User: The target here is an mRNA interferase from bacteria, an enzyme family best known as RNA-cutting toxins, and the chain shown may be one domain of it. The binder is a nanobody, numbered straight along its chain.
Target sequence: MVSKEIRQNEIWLVNYEPSRKGELGKTARPSIVVQNNEGCVLLDTITVIPTSTKIEQYDEIYIYLKPTKQNGLNKPSAAICSHLYTISKNNFIKKIGTLNQQEIETITRAITLHLDIDV
Starting nanobody: QVQLVESGGGSVQAGGSLRLSCAASGNIDSINVLGWFRQAPGKEREGVAALFIGFDSTYYADSVKGRFTVSLDNAKNTVYLQMNSLKPEDTALYYCAAKTGIFIFSLRRLLDANYWGQGTQVTVSA

Modelled complex:
Amino acid sequence: MVSKEIRQNEIWLVNYEPSRKGELGKTARPSIVVQNNEGCVLLDTITVIPTSTKIEQYDEIYIYLKPTKQNGLNKPSAAICSHLYTISKNNFIKKIGTLNQQEIETITRAITLHLDIDV
Amino acid sequence: QVQLVESGGGSVQAGGSLRLSCAASGNIDSINVLGWFRQAPGKEREGVAALFIGFDSTYYADSVKGRFTVSLDNAKNTVYLQMNSLKPEDTALYYCAAKTGIFIFSLRRLLDANYWGQGTQVTVSA
């Protein structure tokens, strides 16, 4: 079996677990890998921030991401930086792209704001 | 550069309606968020409503939900704020604002806008 090489600051199509009670199953979403590379190698899970093309919660911290060739997004997207998920590597479908340096810096600030980290 | 010009302010009795306009010009393709802020005398500036380009969602402050509607006319590069059921507490100087580039935002905290209009006065009498 060929293992996927998932690395920090990549954007992957990630399959979130199906909903319960007969609601529509989750569709795969572009998601940003925020886990450090050592953890990406050693662990069976990856911590990610999901993206959405819709904004449905007014109290969340978002980053606006314009689609680029490098990041591989198809539409303007909001990275939901208040939602960190730890997902099995098995649910990672496909690498879409990578963040550029400005995107990396912006997402780092959003995460530190959300988690109240004083660095 | 982006320029924003507001219009449509004025005086109205409580329960009345006004429609504000904000025409954007210049490098408008760089605009990712268009929104409205207001500042009443003696109070801090507050976010009122915003429209996020490319999304199916808008933001409204709790104090204006159900009464105000933001919309965009892409052909005219103009954002509108329809204000219905106006109250004396809606009296304020209303500003159009725009955000460009990659930025952190919270829908309730549309702070640090890159560009601002000069404002248009709305006065609601009892």
């Amino acid at each position: 079996m060929v293992s996927k090489e998932i690395r920090q600051n990549e954007i992957w199509l990630v399959n979130y677990e199906p909903s319960r009670k007969g609601e529509l199953g989750k569709t795969a979403r572009p998601s940003i890998v925020v886990q450090n590379n050592e953890g990406c190698v050693l662990l069976d899970t990856i911590t990610v921030i999901p993206t959405s093309t819709k904004i449905e919660q007014y109290d969340e911290i978002y980053i606006y991401l314009k689609p680029t060739k490098q990041n591989g997004l198809n539409k303007p997207s909001a990275a939901i930086c208040s939602h960190l998920y730890t997902i099995s590597k098995n649910n990672f479908i496909k690498k879409i792209g990578t963040l550029n340096q400005q995107e990396i810096e912006t997402i780092t600030r959003a995460i530190t704001l959300h988690l109240d980290i004083d660095v | 550069q982006v320029q924003l010009v507001e219009s449509g302010g004025g005086s109205v009795q409580a329960g009345g309606s006004l429609r504000l306009s904000c025409a954007a010009s210049g490098n408008i393709d760089s605009i990712n968020v268009l929104g409205w802020f207001r500042q009443a005398p003696g109070k801090e500036r507050e976010g009122v409503a915003a429209l996020f380009i490319g999304f199916d969602s808008t933001y409204y402050a709790d104090s204006v939900k159900g009464r105000f509607t933001v919309s965009l006319d892409n052909a005219k590069n103009t954002v509108y704020l329809q204000m219905n059921s106006l109250k004396p507490e809606d009296t304020a100087l209303y500003y159009c604002a725009a955000k460009t580039g990659i930025f952190i935002f919270s829908l309730r905290r549309l702070l640090d806008a890159n560009y601002w209009g000069q404002g248009t006065q709305v006065t609601v009498s009892a």
Where on the target does the nanobody sit?

Reply: It sits across a loop running from Thr53 to Ile61, the neighbouring strand residues Tyr62, Ile63 and Tyr64, and a helical face that includes Gln102, Glu103, Thr106 and Ala110. All of these belong to the target. Everything said here about structure and binding is inferred by computation; none of it is observed in an experiment.

User: And which binder residues hold that site at the start?

Reply: In CDR2, Phe55 packs against a broad patch including the target's Ile55, Tyr64, Pro76 and Ala78, while the side chain of Ser57 hydrogen-bonds to the backbone of Ile55. In CDR3, Ile102 and Ile104 lie on the helix, Phe103 and Phe105 pair backbone to backbone with Tyr64 and Tyr62, and Arg108 forms a salt bridge with Asp59. This design is the first template, and each trial is compared with the template of the moment.

User: Start with Thr58→Tyr in CDR2. The binder's Thr58 has no steady contact with the target. Would the Tyr58 variant bind the target less well than the template?

Reply: No, it is predicted to bind about as well, so the template stays as it is. The new Tyr58 has no steady target contact either, which probably explains the small effect. Elsewhere, the binder's Leu107 gains a backbone hydrogen bond with the target's own Tyr58, and Arg109 comes to rest on Leu113, without a clear change in the prediction.

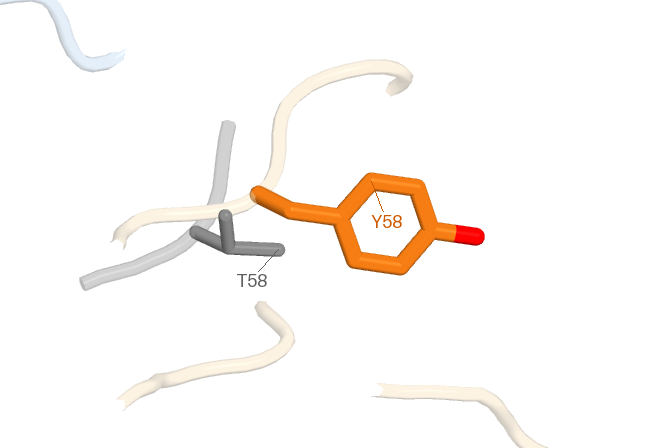
Thr58→Tyr in close-up, with the old side chain in gray and the new one in orange; target residues would be blue, but none is close enough to be drawn. In every panel, a dashed line is a polar contact in that particular model; a bond that most other predictions lack is treated as absent in the text.

User: Next is Phe52→Met, also in CDR2. Phe52 packs on the target's Ile55. Is the swap positive, negative or null for affinity?

Reply: Positive, most likely: the variant is predicted to bind better, and it becomes the new template. Met52 now packs on Tyr64 instead of Ile55. Methionine is nonpolar like phenylalanine but has no ring, so it may settle more easily against that tyrosine.

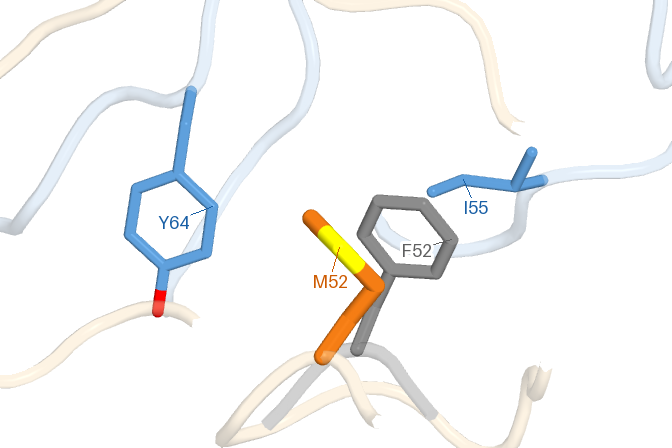
Phe52→Met in close-up, with the target's Ile55 and Tyr64.

User: Now two swaps together: Tyr59→Ile in CDR2 and Ile104→Pro in CDR3. Tyr59 has no steady target contact, while Ile104 packs on Ile63, Thr106, Arg109 and Ala110. Does the pair leave the affinity intact?

Reply: No, predicted affinity drops, and by a large margin, so the template is unchanged. The prediction gives no dependable placement for either new residue, so no new contacts can be read. Replacing Ile104 puts its packing on the helix at risk, but the trial cannot say which swap does the harm.

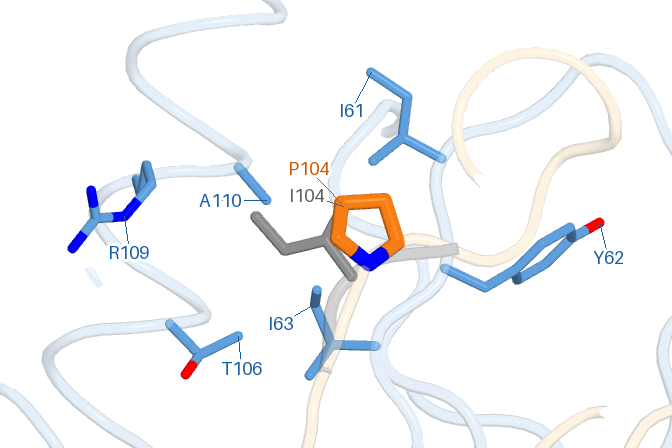
Ile104→Pro in close-up, with the target's Ile61, Tyr62, Ile63, Thr106, Arg109 and Ala110.

User: What about Ile104→Pro with a different partner, Leu110→Ser? Ile104 has the same helix contacts as before, and Leu110 has no steady contact with the target. Does this damage the interface?

Reply: Yes, binding likely suffers, again severely in the prediction, and the template stays. Neither Pro104 nor Ser110 is placed reliably. Serine is smaller and more polar than leucine, which could unsettle the loop from within, but the two effects cannot be separated.

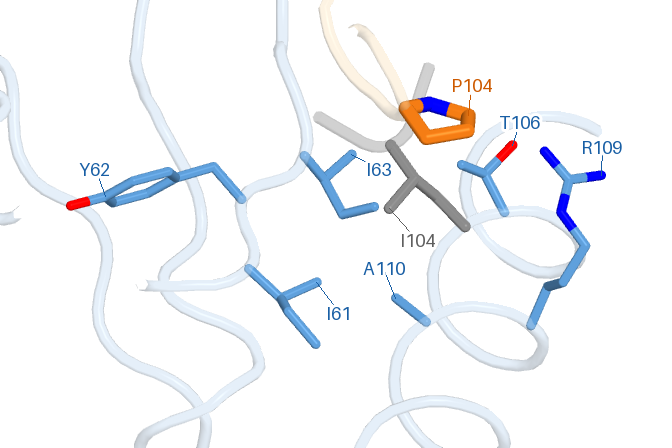
Ile104→Pro laid onto the earlier design's pose, with the target's Ile61, Tyr62, Ile63, Thr106, Arg109 and Ala110.

User: Consider gentler changes in the same loop: Phe103→Leu with Ile104→Val. Phe103 packs on Tyr64 and shares a backbone hydrogen bond with it; Ile104 packs on Ile63, Thr106, Arg109 and Ala110. Is this a favourable change for binding?

Reply: No, unfavourable: the pair is predicted to bind far less well, and the template holds. There is no trustworthy pose from which to read new contacts. Both swaps keep a nonpolar side chain but make it smaller, so lost packing is a plausible cause, though not one that can be pinned on either residue.

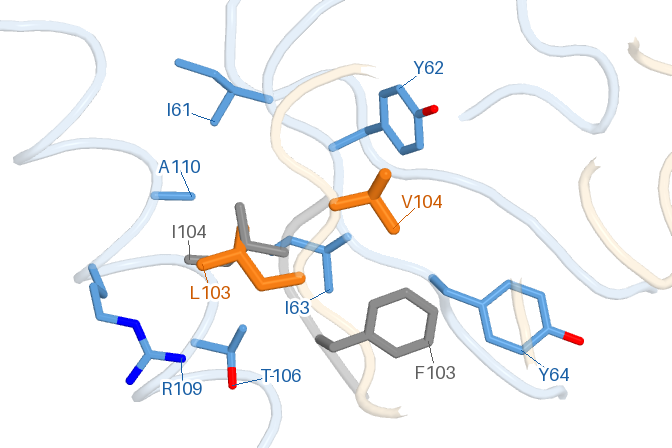
Phe103→Leu and Ile104→Val in close-up, with the target's Ile61, Tyr62, Ile63, Tyr64, Thr106, Arg109 and Ala110.

User: Then Phe55→Trp in CDR2 together with Arg108→Met in CDR3. Phe55 packs on Thr53, Ile55, Tyr64, Pro76, Ser77 and Ala78. Arg108 has a salt bridge with Asp59 and a backbone hydrogen bond with Tyr58. Would this variant bind less well than the template?

Reply: Yes, much less well by prediction, so the template is kept. Neither new side chain has a reliable position. Methionine carries no charge and cannot keep the salt bridge, while tryptophan is larger than the phenylalanine it replaces; either could contribute, and the trial does not separate them.

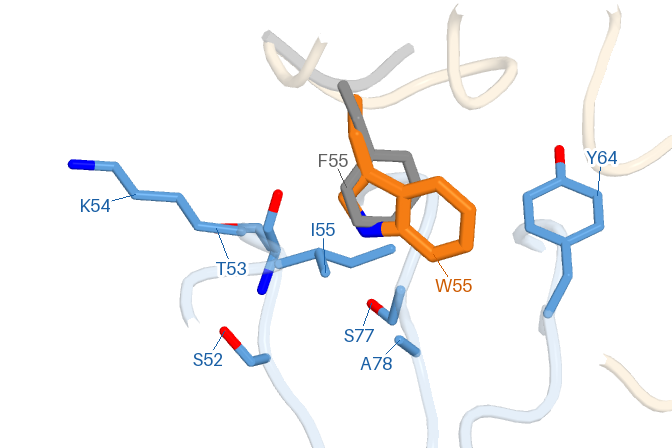
Phe55→Trp in close-up, with the target's Ser52, Thr53, Lys54, Ile55, Tyr64, Ser77 and Ala78.

User: Now a triple: Tyr59→Ile, Ile104→Pro and Ala113→Met. Tyr59 and Ala113 have no steady target contact; Ile104 has the helix contacts already described. Positive, negative or null for affinity?

Reply: Positive, most likely. The triple is predicted to bind better and becomes the new template. Ile59 packs on Ile55, Glu56, Tyr58 and Tyr62, and Pro104 keeps Ile63, Thr106 and Ala110 but not Arg109. Phe55 and Ser57 both reach Lys54, and Gly47 gains a backbone hydrogen bond to Tyr58. In exchange, Phe103 loses its backbone pairing with Tyr64, Asp29 its backbone hydrogen bond to Lys66, and Ile102 its packing on Leu65.

User: The first two swaps fare badly without the third. What does Met113 do?

Reply: In these predictions its presence separates the two results, yet Met113 does not steadily touch the target. An indirect effect within the binder is possible, but the contacts do not show one.

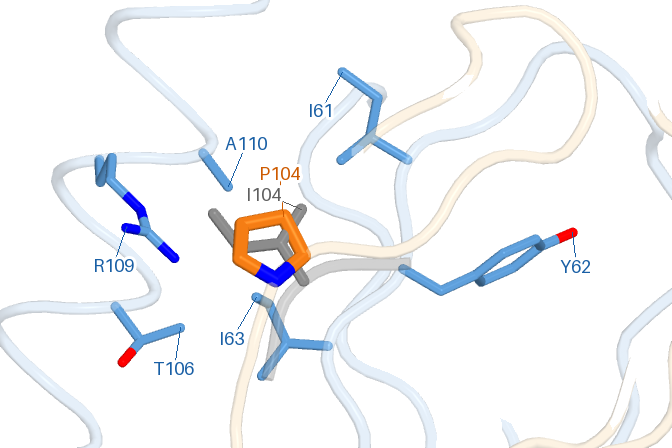
Ile104→Pro in close-up, with the target's Ile61, Tyr62, Ile63, Thr106, Arg109 and Ala110.

User: On that template, take Ile102→Tyr in CDR3. Ile102 packs on Ile63, Gln102, Glu103 and Thr106, and its backbone hydrogen-bonds to Thr106. Does the swap leave affinity intact?

Reply: No, predicted affinity drops sharply, and the template stays. Tyr102 keeps the backbone hydrogen bond and packs on Tyr64, Gln102 and Thr106, but loses Ile63 and Glu103. In CDR2, Ile53 loses its backbone hydrogen bond to Tyr64 and Ser57 its packing on Lys54. Tyrosine is bulkier and more polar than isoleucine, so it probably fits this spot less comfortably.

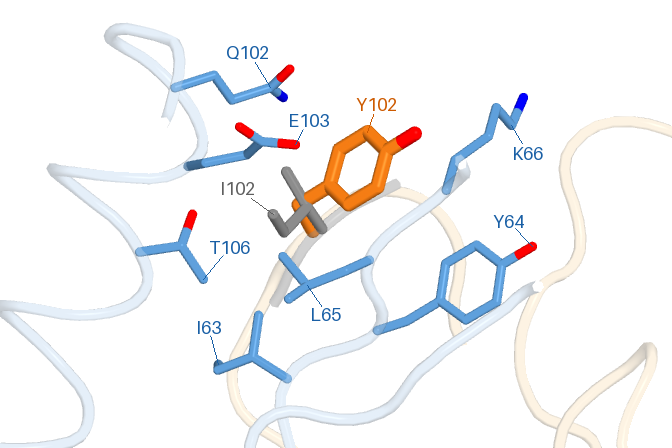
Ile102→Tyr in close-up, with the target's Ile63, Tyr64, Leu65, Lys66, Gln102, Glu103 and Thr106.

User: Ser57→Thr looks small. Ser57 packs on Lys54, and its side chain hydrogen-bonds to the backbone of Ile55. Does the swap damage the interface?

Reply: Yes, binding likely suffers, and the predicted loss is large; the template is retained. Thr57 has no dependable placement. Threonine still has a hydroxyl group, so its extra bulk is the likelier problem.

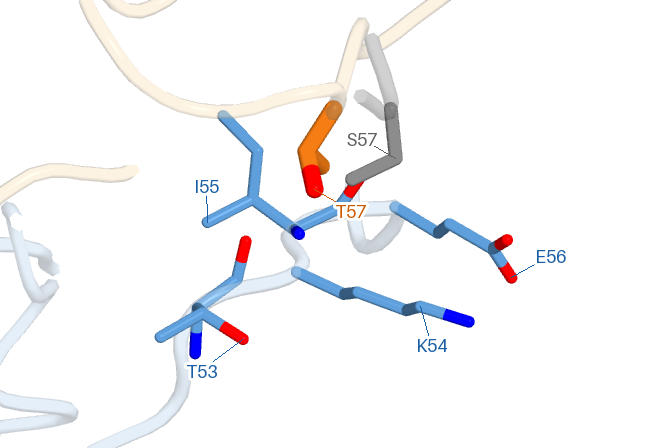
Ser57→Thr laid onto the earlier design's pose, with the target's Thr53, Lys54, Ile55 and Glu56.

User: In CDR3, Leu107 packs on the target's Tyr58. Is Leu107→Gln a favourable change?

Reply: No, unfavourable, with a far weaker interaction predicted, and the template does not move. Gln107 cannot be placed with confidence. Glutamine is polar where leucine is greasy, so it is probably a poorer partner for the tyrosine ring.

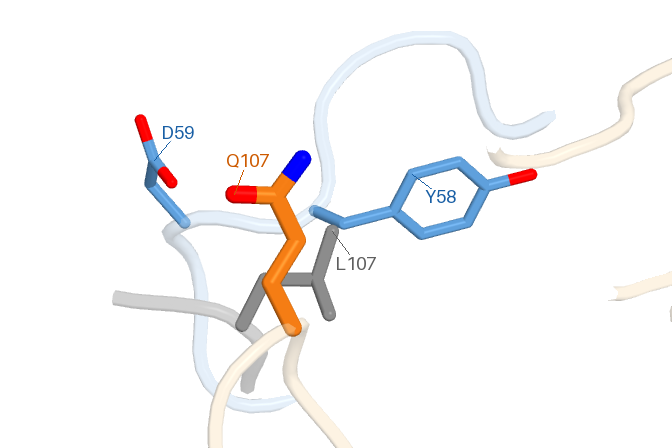
Leu107→Gln in close-up, with the target's Tyr58 and Asp59.

User: Here is another triple: Ile59→Tyr, Ile102→Tyr and Leu107→Val. Ile59 packs on Ile55, Glu56, Tyr58 and Tyr62; Ile102 holds Ile63, Gln102, Glu103 and Thr106; Leu107 packs on Tyr58. Would it bind less well than the template?

Reply: Yes, far less well in the prediction, so the template remains. None of the three new residues has a reliable pose. Ile102→Tyr alone already carries a large predicted loss, which may account for much of this one; what the other two add is unknown.

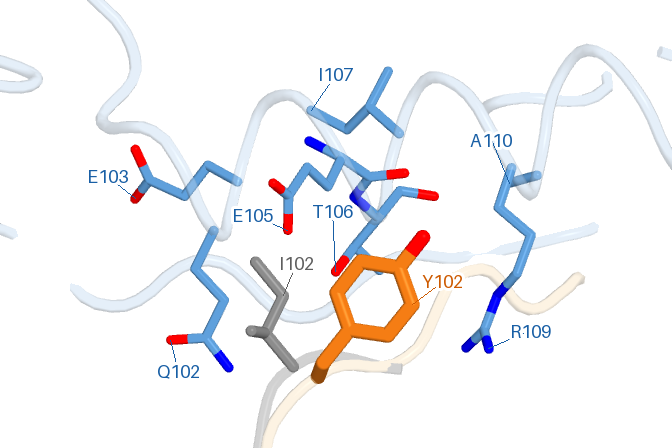
Ile102→Tyr laid onto the earlier design's pose, with the target's Gln102, Glu103, Glu105, Thr106, Ile107, Arg109 and Ala110.

User: Lys99→Gln sits at the start of CDR3, and Lys99 makes no steady target contact. Positive, negative or null?

Reply: Positive, most likely: predicted binding improves, and this variant is the new template. Gln99 does not steadily touch the target either. Ile102 even loses its packing on Ile63 and Glu103, and Pro104 loses Ile63. The swap removes a positive charge, but the contacts do not explain the gain.

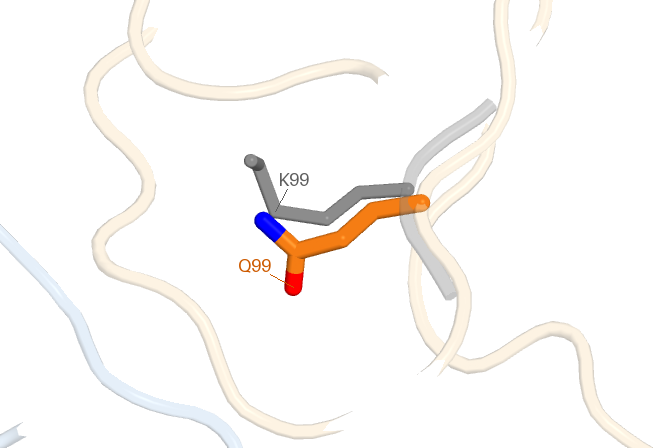
Lys99→Gln in close-up, with no target residue close enough to be drawn.

User: Next, Ile59→Leu with Leu111→Phe. Ile59 packs on Ile55, Glu56, Tyr58 and Tyr62, and Leu111 on the target's Leu113. Is affinity left intact?

Reply: No, affinity is predicted to increase, and the pair is carried forward as the new template. Leu59 packs on Ile55, Glu56, Gln57 and Tyr62, while Phe111 has no steady target contact. Around Tyr58, Asp62 gains packing, the Ser106 side chain gains a hydrogen bond to the backbone, and Leu107 gains a backbone pairing. Leucine keeps position 59 greasy, which suits its neighbours, but the gain cannot be divided between the swaps.

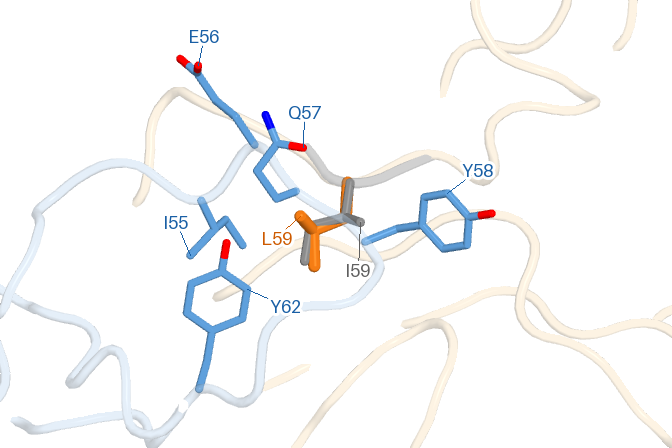
Ile59→Leu in close-up, with the target's Ile55, Glu56, Gln57, Tyr58 and Tyr62.

User: Back to Ser57, which still packs on Lys54 and hydrogen-bonds through its side chain to the backbone of Ile55. Does Ser57→Ala damage the interface?

Reply: Yes, binding likely suffers, again with a large predicted drop, and the template stays. Ala57 makes only slight contact with Ile55. Nearby, Phe55 loses Lys54 and Leu59 loses Gln57, while Arg109 trades a hydrogen bond to the backbone of Asp59 for one to His114. Alanine has no hydroxyl group, so the lost hydrogen bond to Ile55 is a likely cause.

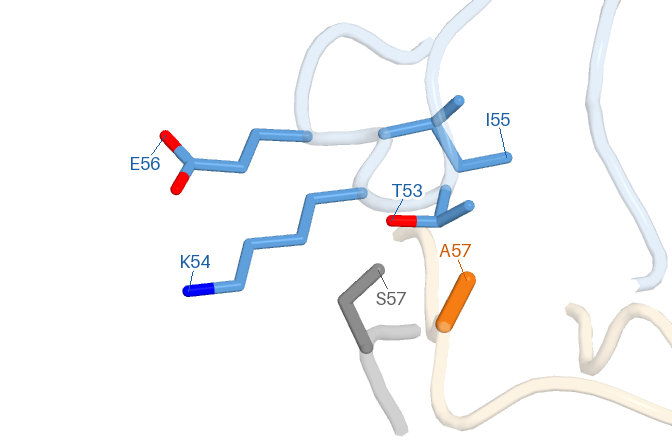
Ser57→Ala in close-up, with the target's Thr53, Lys54, Ile55 and Glu56.

User: And Ser57→Lys, replacing the same contacts with a long, charged side chain? Is that favourable?

Reply: No, unfavourable: the predicted loss is large, and the template is unchanged. Lys57 has no trustworthy position. It would bring a second positive charge close to the target's Lys54, and it is much larger than serine; both probably count against it.

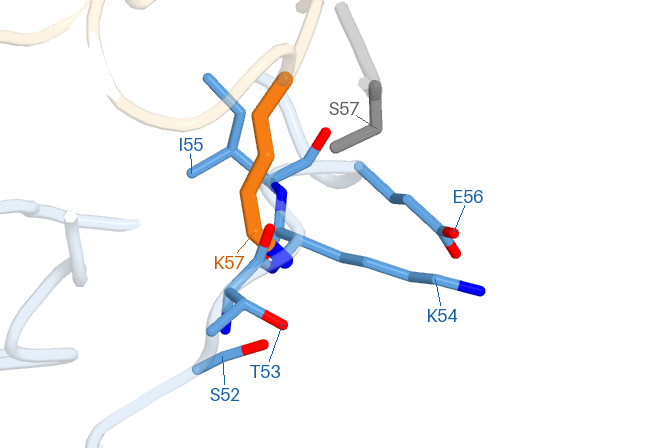
Ser57→Lys laid onto the earlier design's pose, with the target's Ser52, Thr53, Lys54, Ile55 and Glu56.

User: Now Leu59→His. Leu59 packs on Ile55, Glu56, Gln57 and Tyr62. Would the variant bind less well than the template?

Reply: Yes, much less well as predicted, and the template stands. His59 is not placed reliably. Histidine is more polar than leucine, so it is probably less at home beside Ile55 and Tyr62.

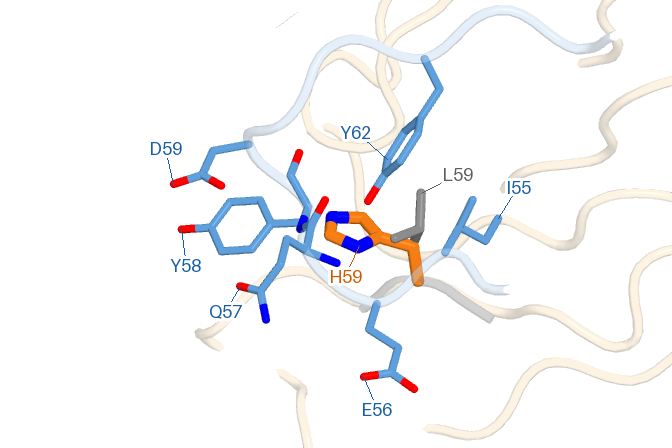
Leu59→His laid onto the earlier design's pose, with the target's Ile55, Glu56, Gln57, Tyr58, Asp59 and Tyr62.

User: Which design is the overall best, then?

Reply: It is the template formed by Ile59→Leu with Leu111→Phe. Relative to the start it carries Phe52→Met, Tyr59→Leu, Lys99→Gln, Ile104→Pro, Leu111→Phe and Ala113→Met, and it is predicted to bind far better. Whether it binds in reality is unknown.
Best design: QVQLVESGGGSVQAGGSLRLSCAASGNIDSINVLGWFRQAPGKEREGVAALMIGFDSTLYADSVKGRFTVSLDNAKNTVYLQMNSLKPEDTALYYCAAQTGIFPFSLRRLFDMNYWGQGTQVTVSA

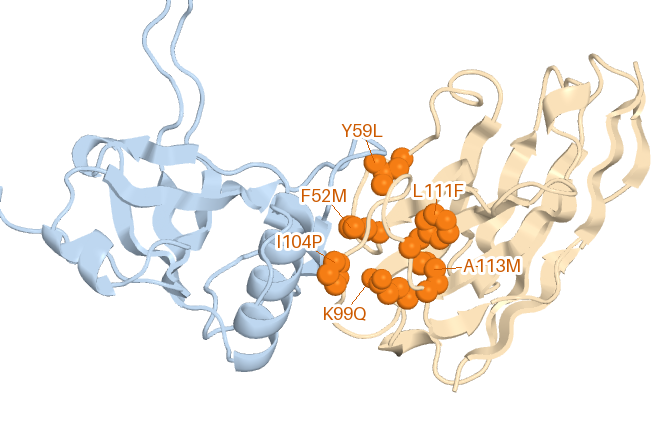
The whole final complex, with the target in pale blue, the binder in pale orange, and the side chains that differ from the start as orange spheres.

User: What does this target want from a binder?

Reply: The predictions favor a small serine at position 57, hydrogen-bonded to the backbone of Ile55: threonine, alanine and lysine all fare far worse there. Beside it, position 59 suits a greasy, unbranched-ring-free side chain such as leucine, and histidine is best avoided; isoleucine also appears in an improved design, though only alongside other swaps. At 52, methionine is favored over phenylalanine.

In CDR3, the predictions favor isoleucine over tyrosine at 102, against Gln102 and Thr106 of the helix, and leucine over glutamine at 107, against Tyr58. Proline at 104 is accepted only in the company of Met113, so it is not a safe swap by itself.

Some advice stays tentative. Keeping Phe55 on its broad patch and Arg108 beside the acidic Asp59 looks sensible, but their replacements are tried only together. The same goes for Phe103, changed only alongside position 104. Finally, Lys99→Gln shows that a residue without target contact can still matter in the prediction, even when the contacts do not say why.